Reading a nanobody interface with a Leptospira PilZ domain protein

The target is a PilZ domain-containing protein from Leptospira: MMNSEKKILRSIYYPRKFYIELMDPTGVFIGTPSQLIDNRIKLSVDRKLSSVEGDTIHGGIYGVKSRESCTFVGRIVSRSDAFGHSRLLDHSCVLELETEEFLPPGIRMVEESF

The binder is a nanobody, which starts as: QVQLQESGGGLVQPGGSLRLSCAASGFTFGSHFMEWVRQAPEKGLEWVSTVSHDGSFTYYADSVKGRFTVSRDNAKNTLYLQMNSLKPEDAAQYYCAKRGFDEDGNLHEYRGQGTQVTVSS

The site centers on target strands carrying Y19, E21, M23, V28, I30, H58 and Y62, and the loop at P25 and T26. The nanobody's three binding loops, CDR1 to CDR3, cover this surface, while CDR3 and the supporting framework also meet the target's N-terminal stretch. Residues are numbered sequentially along each chain, without an antibody scheme.

Each variant is compared with the parent sequence, the best design so far. All structures and outcomes here are computed predictions, and real binding may differ.

What does Y59->K do in CDR2, where tyrosine rests on target M23, D24 and P25? The variant is predicted to bind far worse. It has no reliable pose, but a flexible, charged lysine is plausibly a poor substitute for a flat ring against methionine and proline.

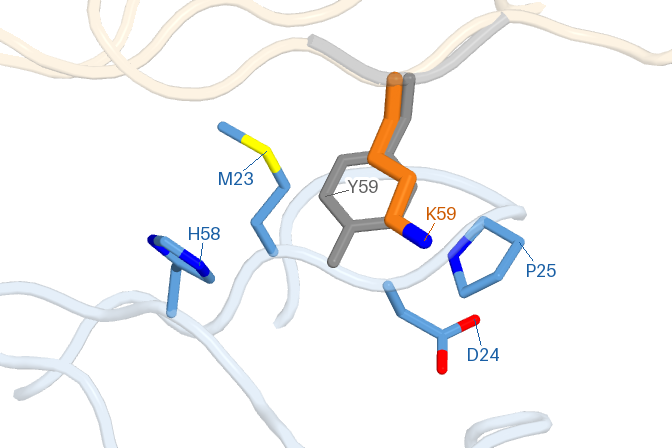
Y59->K, with the old side chain in gray, the new in orange and target M23, D24, P25 and H58 in blue. These views use one predicted model apiece and draw its polar contacts as dashes; some don't hold up in repeat predictions, and the text doesn't count them.

How about E109->L in CDR3, where glutamate touches target L9 and makes a backbone hydrogen bond with target K7? Predicted binding is worse, and the pose is uncertain. Leucine could make the same backbone bond, so the contacts leave this unexplained.

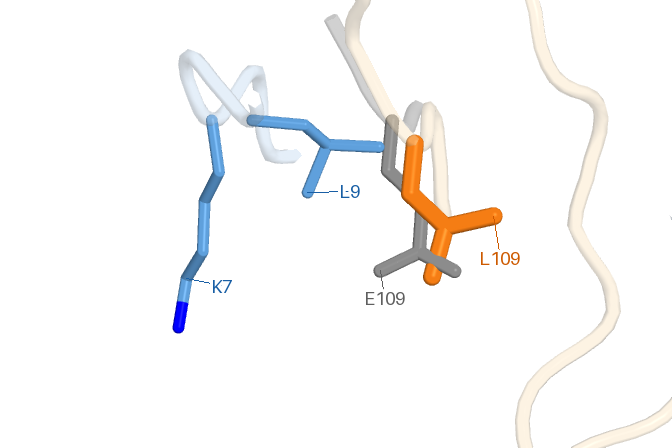
E109->L, laid onto the parent's pose beside target K7 and L9.

What if F33->I comes with G105->A? In CDR1, F33 lies against target E21, M23, H58 and G59, while G105 in CDR3 grazes target S11 and I12. The pair is predicted to bind worse, with no dependable pose. Losing the broad ring may matter, but either swap could be responsible.

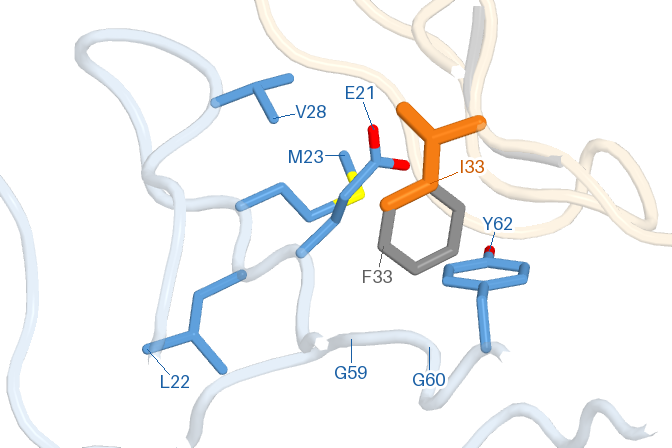
F33->I near target E21, M23 and G59.

What happens with L107->P in CDR3? Leucine touches target L9, R10 and I30, and pairs its backbone with the first two. This variant is predicted to bind far better and becomes the parent sequence. The pose shifts, setting P107 against target D46 and dropping contacts with target S4, L9 and I12. Target E21 gains hydrogen bonds from binder H32 and the F33 backbone, plus a salt bridge from binder K98. Proline lacks a backbone NH, so it probably disrupts the N-terminal pairing and lets the nanobody settle around E21.

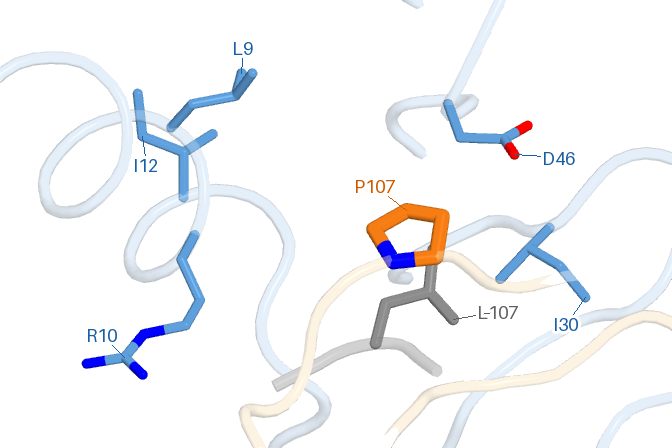
L107->P among target L9, R10, I30 and D46.

How does F57->V fare in CDR2, where the ring leans on target H58? It is predicted to bind better and is carried forward. Valine keeps that contact, so a compact side chain seems sufficient, though the source of the gain is unclear.

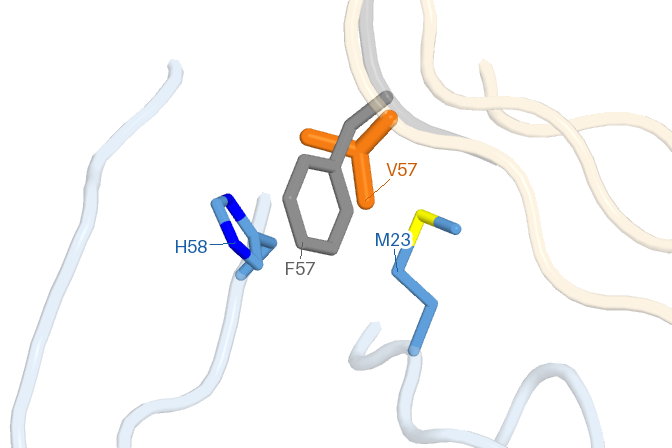
F57->V beside target M23 and H58.

And H32->A, at a CDR1 histidine that hydrogen bonds to target E21 and sits against target Y62? Modelled binding is far worse. Alanine only brushes E21, suggesting that histidine's polar ring supplies both a bond and packing that a methyl group cannot.

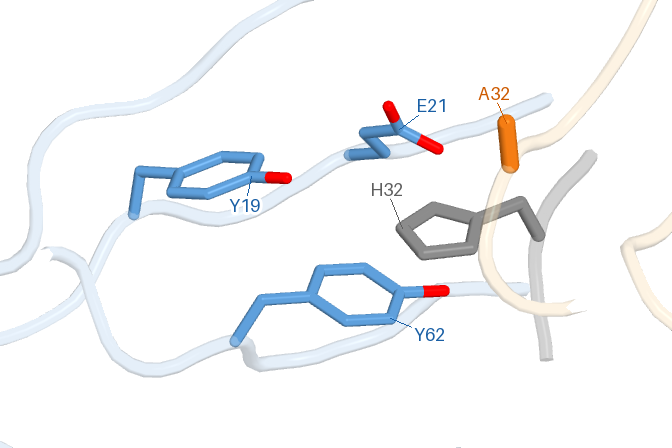
H32->A near target Y19, E21 and Y62.

What comes of pairing V51->I with F101->L? V51 in CDR2 hardly reaches target M23, while F101 in CDR3 meets target P15, Y19 and I30. The variant is predicted to bind better, and both swaps join the parent sequence. I51 stays marginal, L101 touches target Y19 and V64, and binder W47 and P107 pick up target P25 and I30, respectively. Leucine may fit this hydrophobic patch more comfortably, but neither swap can take sole credit.

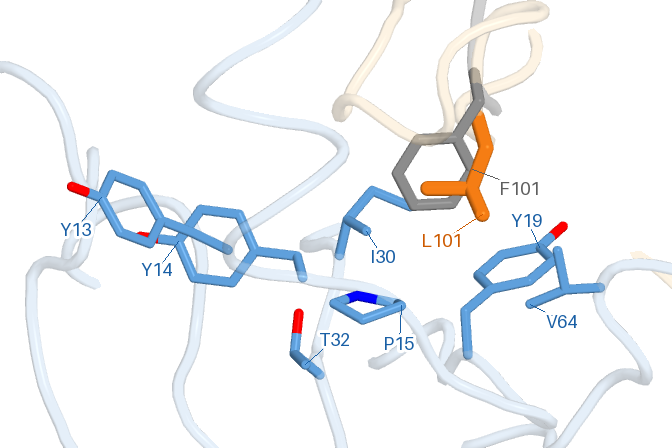
F101->L among target P15, Y19, I30 and V64.

What about F33->Q with V57->N? F33 now spans target E21, L22, M23, H58 and G59, and V57 touches target H58. Together they are predicted to bind far worse. Q33 touches target M23 and hydrogen bonds to target Y62, and N57 bonds to target H58. These new bonds apparently cannot repay the reduced packing and two lost bonds, from the position 33 backbone to target E21 and from binder K98 to target Y19.

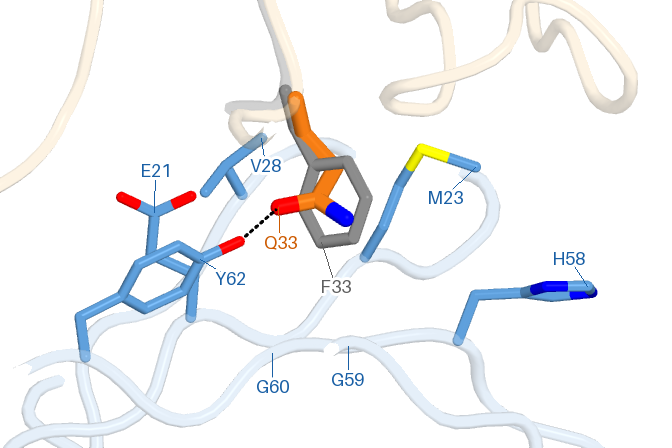
F33->Q near target E21, M23, H58 and Y62.

How do S31->M and Y59->F behave together? S31 in CDR1 bonds through its backbone to target Y62, and Y59 covers target M23, D24 and P25. Predicted binding is about the same, so the parent sequence stays. M31 keeps the bond and adds target S69 and C70, while F59 retains tyrosine's contacts. The tyrosine hydroxyl looks dispensable.

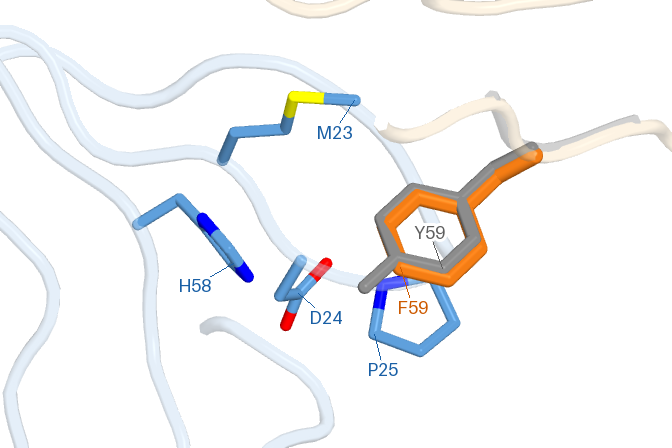
Y59->F against target M23, D24 and P25.

What does Y59->H do on that same patch? The variant is predicted to bind about as well as the parent and is not kept. Histidine covers the same residues, and binder V57 gains target M23. Given the lysine and phenylalanine results, a flat ring seems to be what counts.

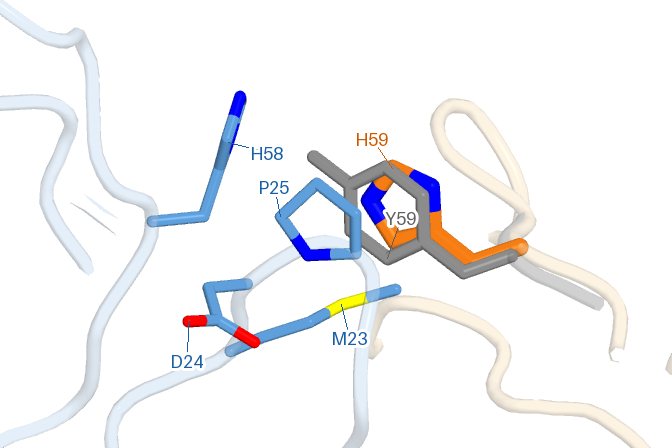
Y59->H against target M23, D24 and P25.

What follows from T50->W in CDR2, where threonine touches target M23? It is predicted to bind far worse. Tryptophan also reaches target G27 and V28, but binder H32 loses its packing on target E21 and binder K98 its bond to target Y19. The bulky ring probably pushes the nanobody away from more valuable contacts.

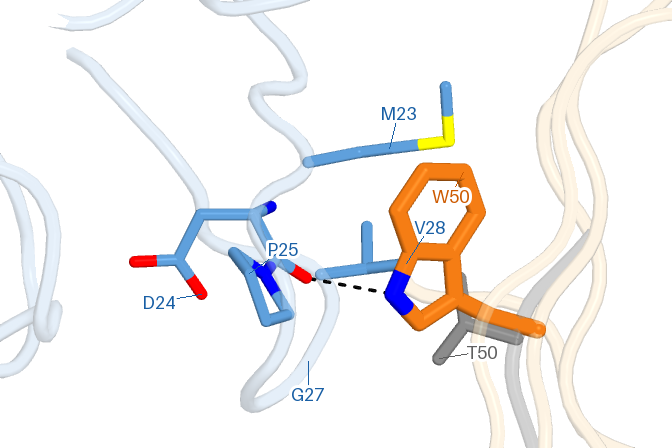
T50->W beside target M23, G27 and V28.

What of T28->P in CDR1 with N106->Q in CDR3, where neither old residue holds a steady target contact? Computed binding is essentially unchanged, and neither swap is kept. P28 just skims target R67 and Q106 finds no lasting partner, which likely explains the indifference.

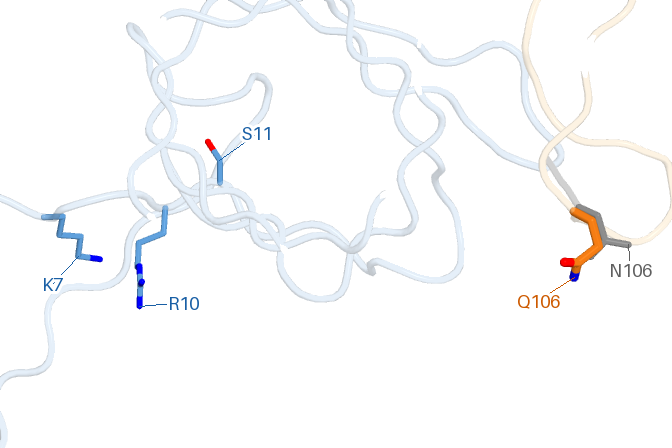
N106->Q with target K7, R10 and S11.

How does S31->A do, given serine's backbone bond to target Y62? The prediction is level with the parent sequence, which stays. Alanine keeps the bond, as expected when the side chain takes no part in it, and binder V57 adds a contact with target M23.

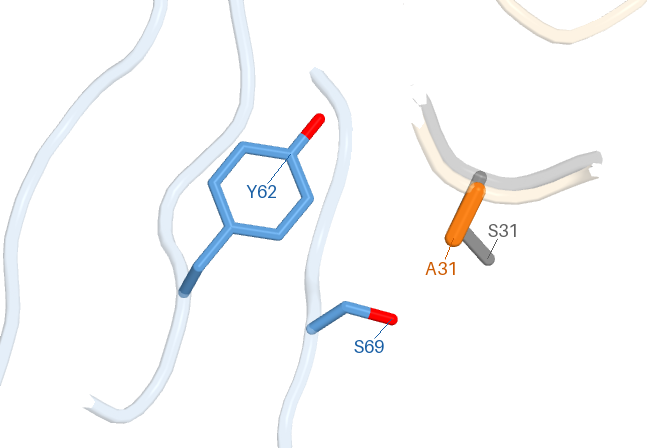
S31->A near target Y62 and S69.

And D104->G, at a CDR3 aspartate with no consistent target partner? This variant is predicted to bind much the same and is set aside. Glycine has no partner either, so the charge here seems unimportant.

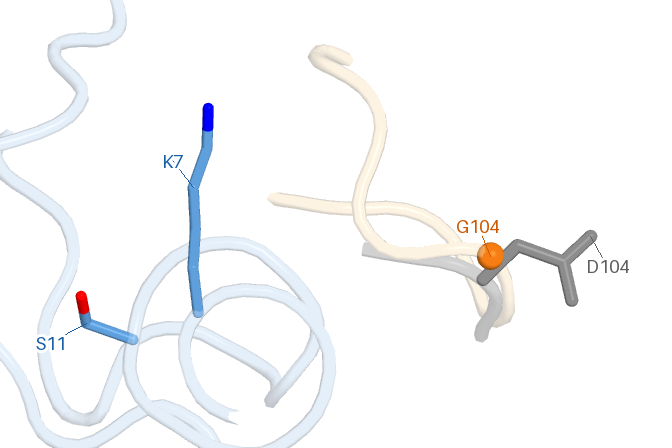
D104->G with target K7 and S11.

What if P107->L restores leucine where proline now touches target I30 and D46? The reversal is predicted to bind worse. Backbone pairing with target L9 and R10 returns, along with contacts to target S4, K6 and S11, while binder K98 lets go of target Y19 and E21. This supports the idea that holding the N-terminal stretch competes with a better fit on the strands.

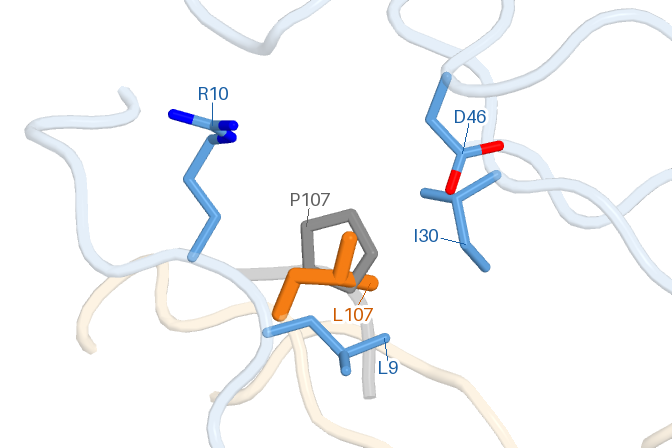
P107->L among target L9, R10, I30 and D46.

How does S52->Y play out in CDR2, where serine sits against target M23? Binding is predicted to be worse. Tyrosine reaches target H58, but binder V57 trades that contact for M23, and the bonds from binder F33 to target E21 and binder H53 to target T71 disappear. The ring likely crowds its neighbors.

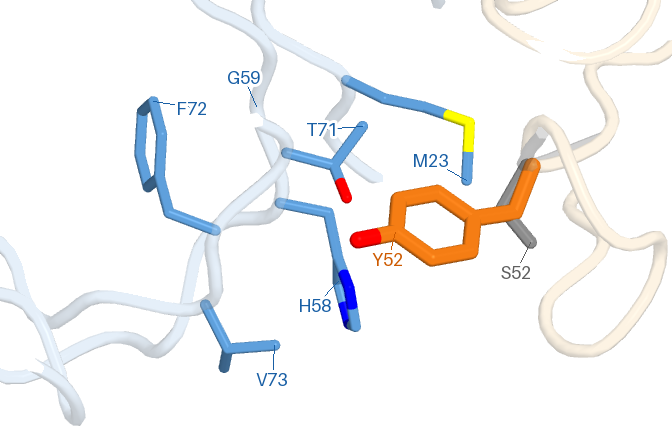
S52->Y near target M23, H58 and T71.

What do S31->T and F33->P do together? S31 bonds through its backbone to target Y62, and F33 does so to target E21 while covering the patch around target M23 and H58. The pair is predicted to bind about equally well, leaving the parent sequence in place. T31 keeps its bond. P33 touches target E21 and V28 without the backbone bond, and binder W47 and H53 lose a contact with target G27 and a bond to target T71, respectively. The contacts do not explain this tolerance, though proline's rigidity might offset the losses.

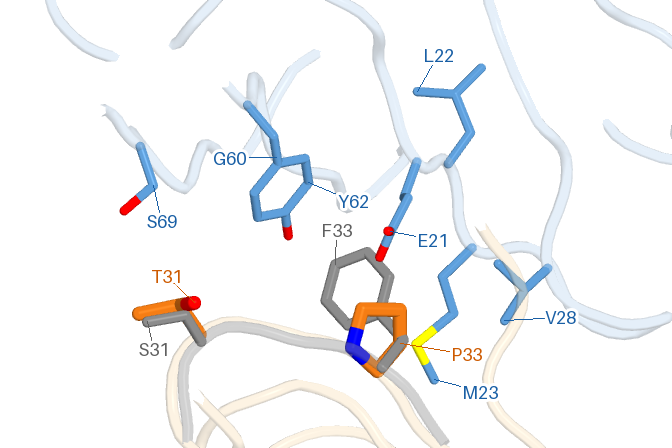
F33->P and S31->T near target E21, M23, V28 and Y62.

What happens when I51->F accompanies L101->M? I51 only grazes target M23, and L101 lies on target Y19 and V64. This variant is predicted to bind worse. F51 remains marginal, M101 exchanges target V64 for I30, and binder T50 gains target G27. Phenylalanine could strain the nanobody's own packing, or methionine could fit less snugly, but the two effects cannot be separated.

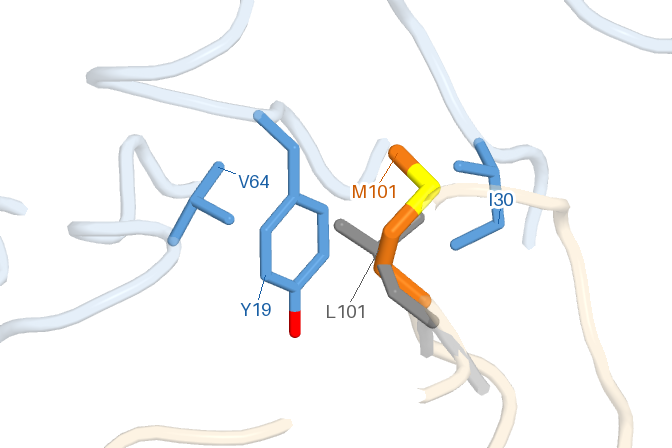
L101->M among target Y19, I30 and V64.

The best design overall carries V51->I, F57->V, F101->L and L107->P. It has a confidently modelled interface and is predicted to bind far better than the start. Its sequence is: QVQLQESGGGLVQPGGSLRLSCAASGFTFGSHFMEWVRQAPEKGLEWVSTISHDGSVTYYADSVKGRFTVSRDNAKNTLYLQMNSLKPEDAAQYYCAKRGLDEDGNPHEYRGQGTQVTVSS

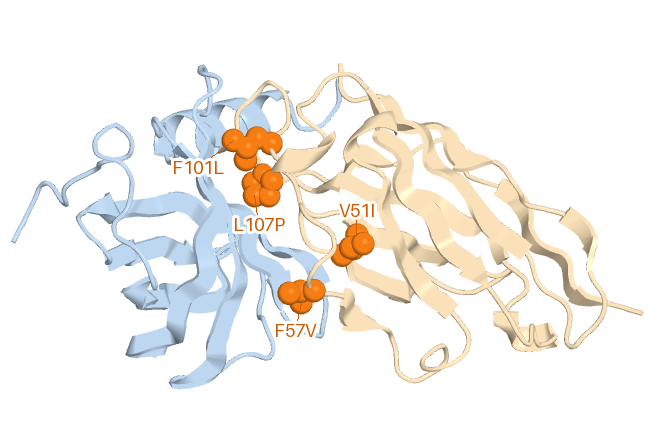
The whole final complex, with the target pale blue, the binder pale orange and side chains that differ from the start as orange spheres.

For this target, the predictions favor a binder anchored on target E21 through histidine at 32, the backbone at 33 and lysine at 98, which also bonds to target Y19. Proline at 107 appears to encourage this arrangement. In the same model, binder E35 and R99 bond to the backbone of target V28, R99 forms a salt bridge with target D46, binder H53 bonds to target T71, and binder W47 covers target P25 to G27.

Around target M23 and H58, the predictions favor a flat ring at binder position 59 and compact residues at 50, 52 and 57, with valine at the last. Phenylalanine suits 33, although proline is tolerated alongside T31. Leucine at 101, paired with isoleucine at 51, suits target Y19 and V64. Binder positions 28, 31, 104 and 106 look permissive for the swaps tried. The predictions argue against alanine at 32, lysine at 59, bulky rings at 50 or 52, polar amides at 33 and 57 together, and gripping the target's N-terminal stretch at the expense of its E21.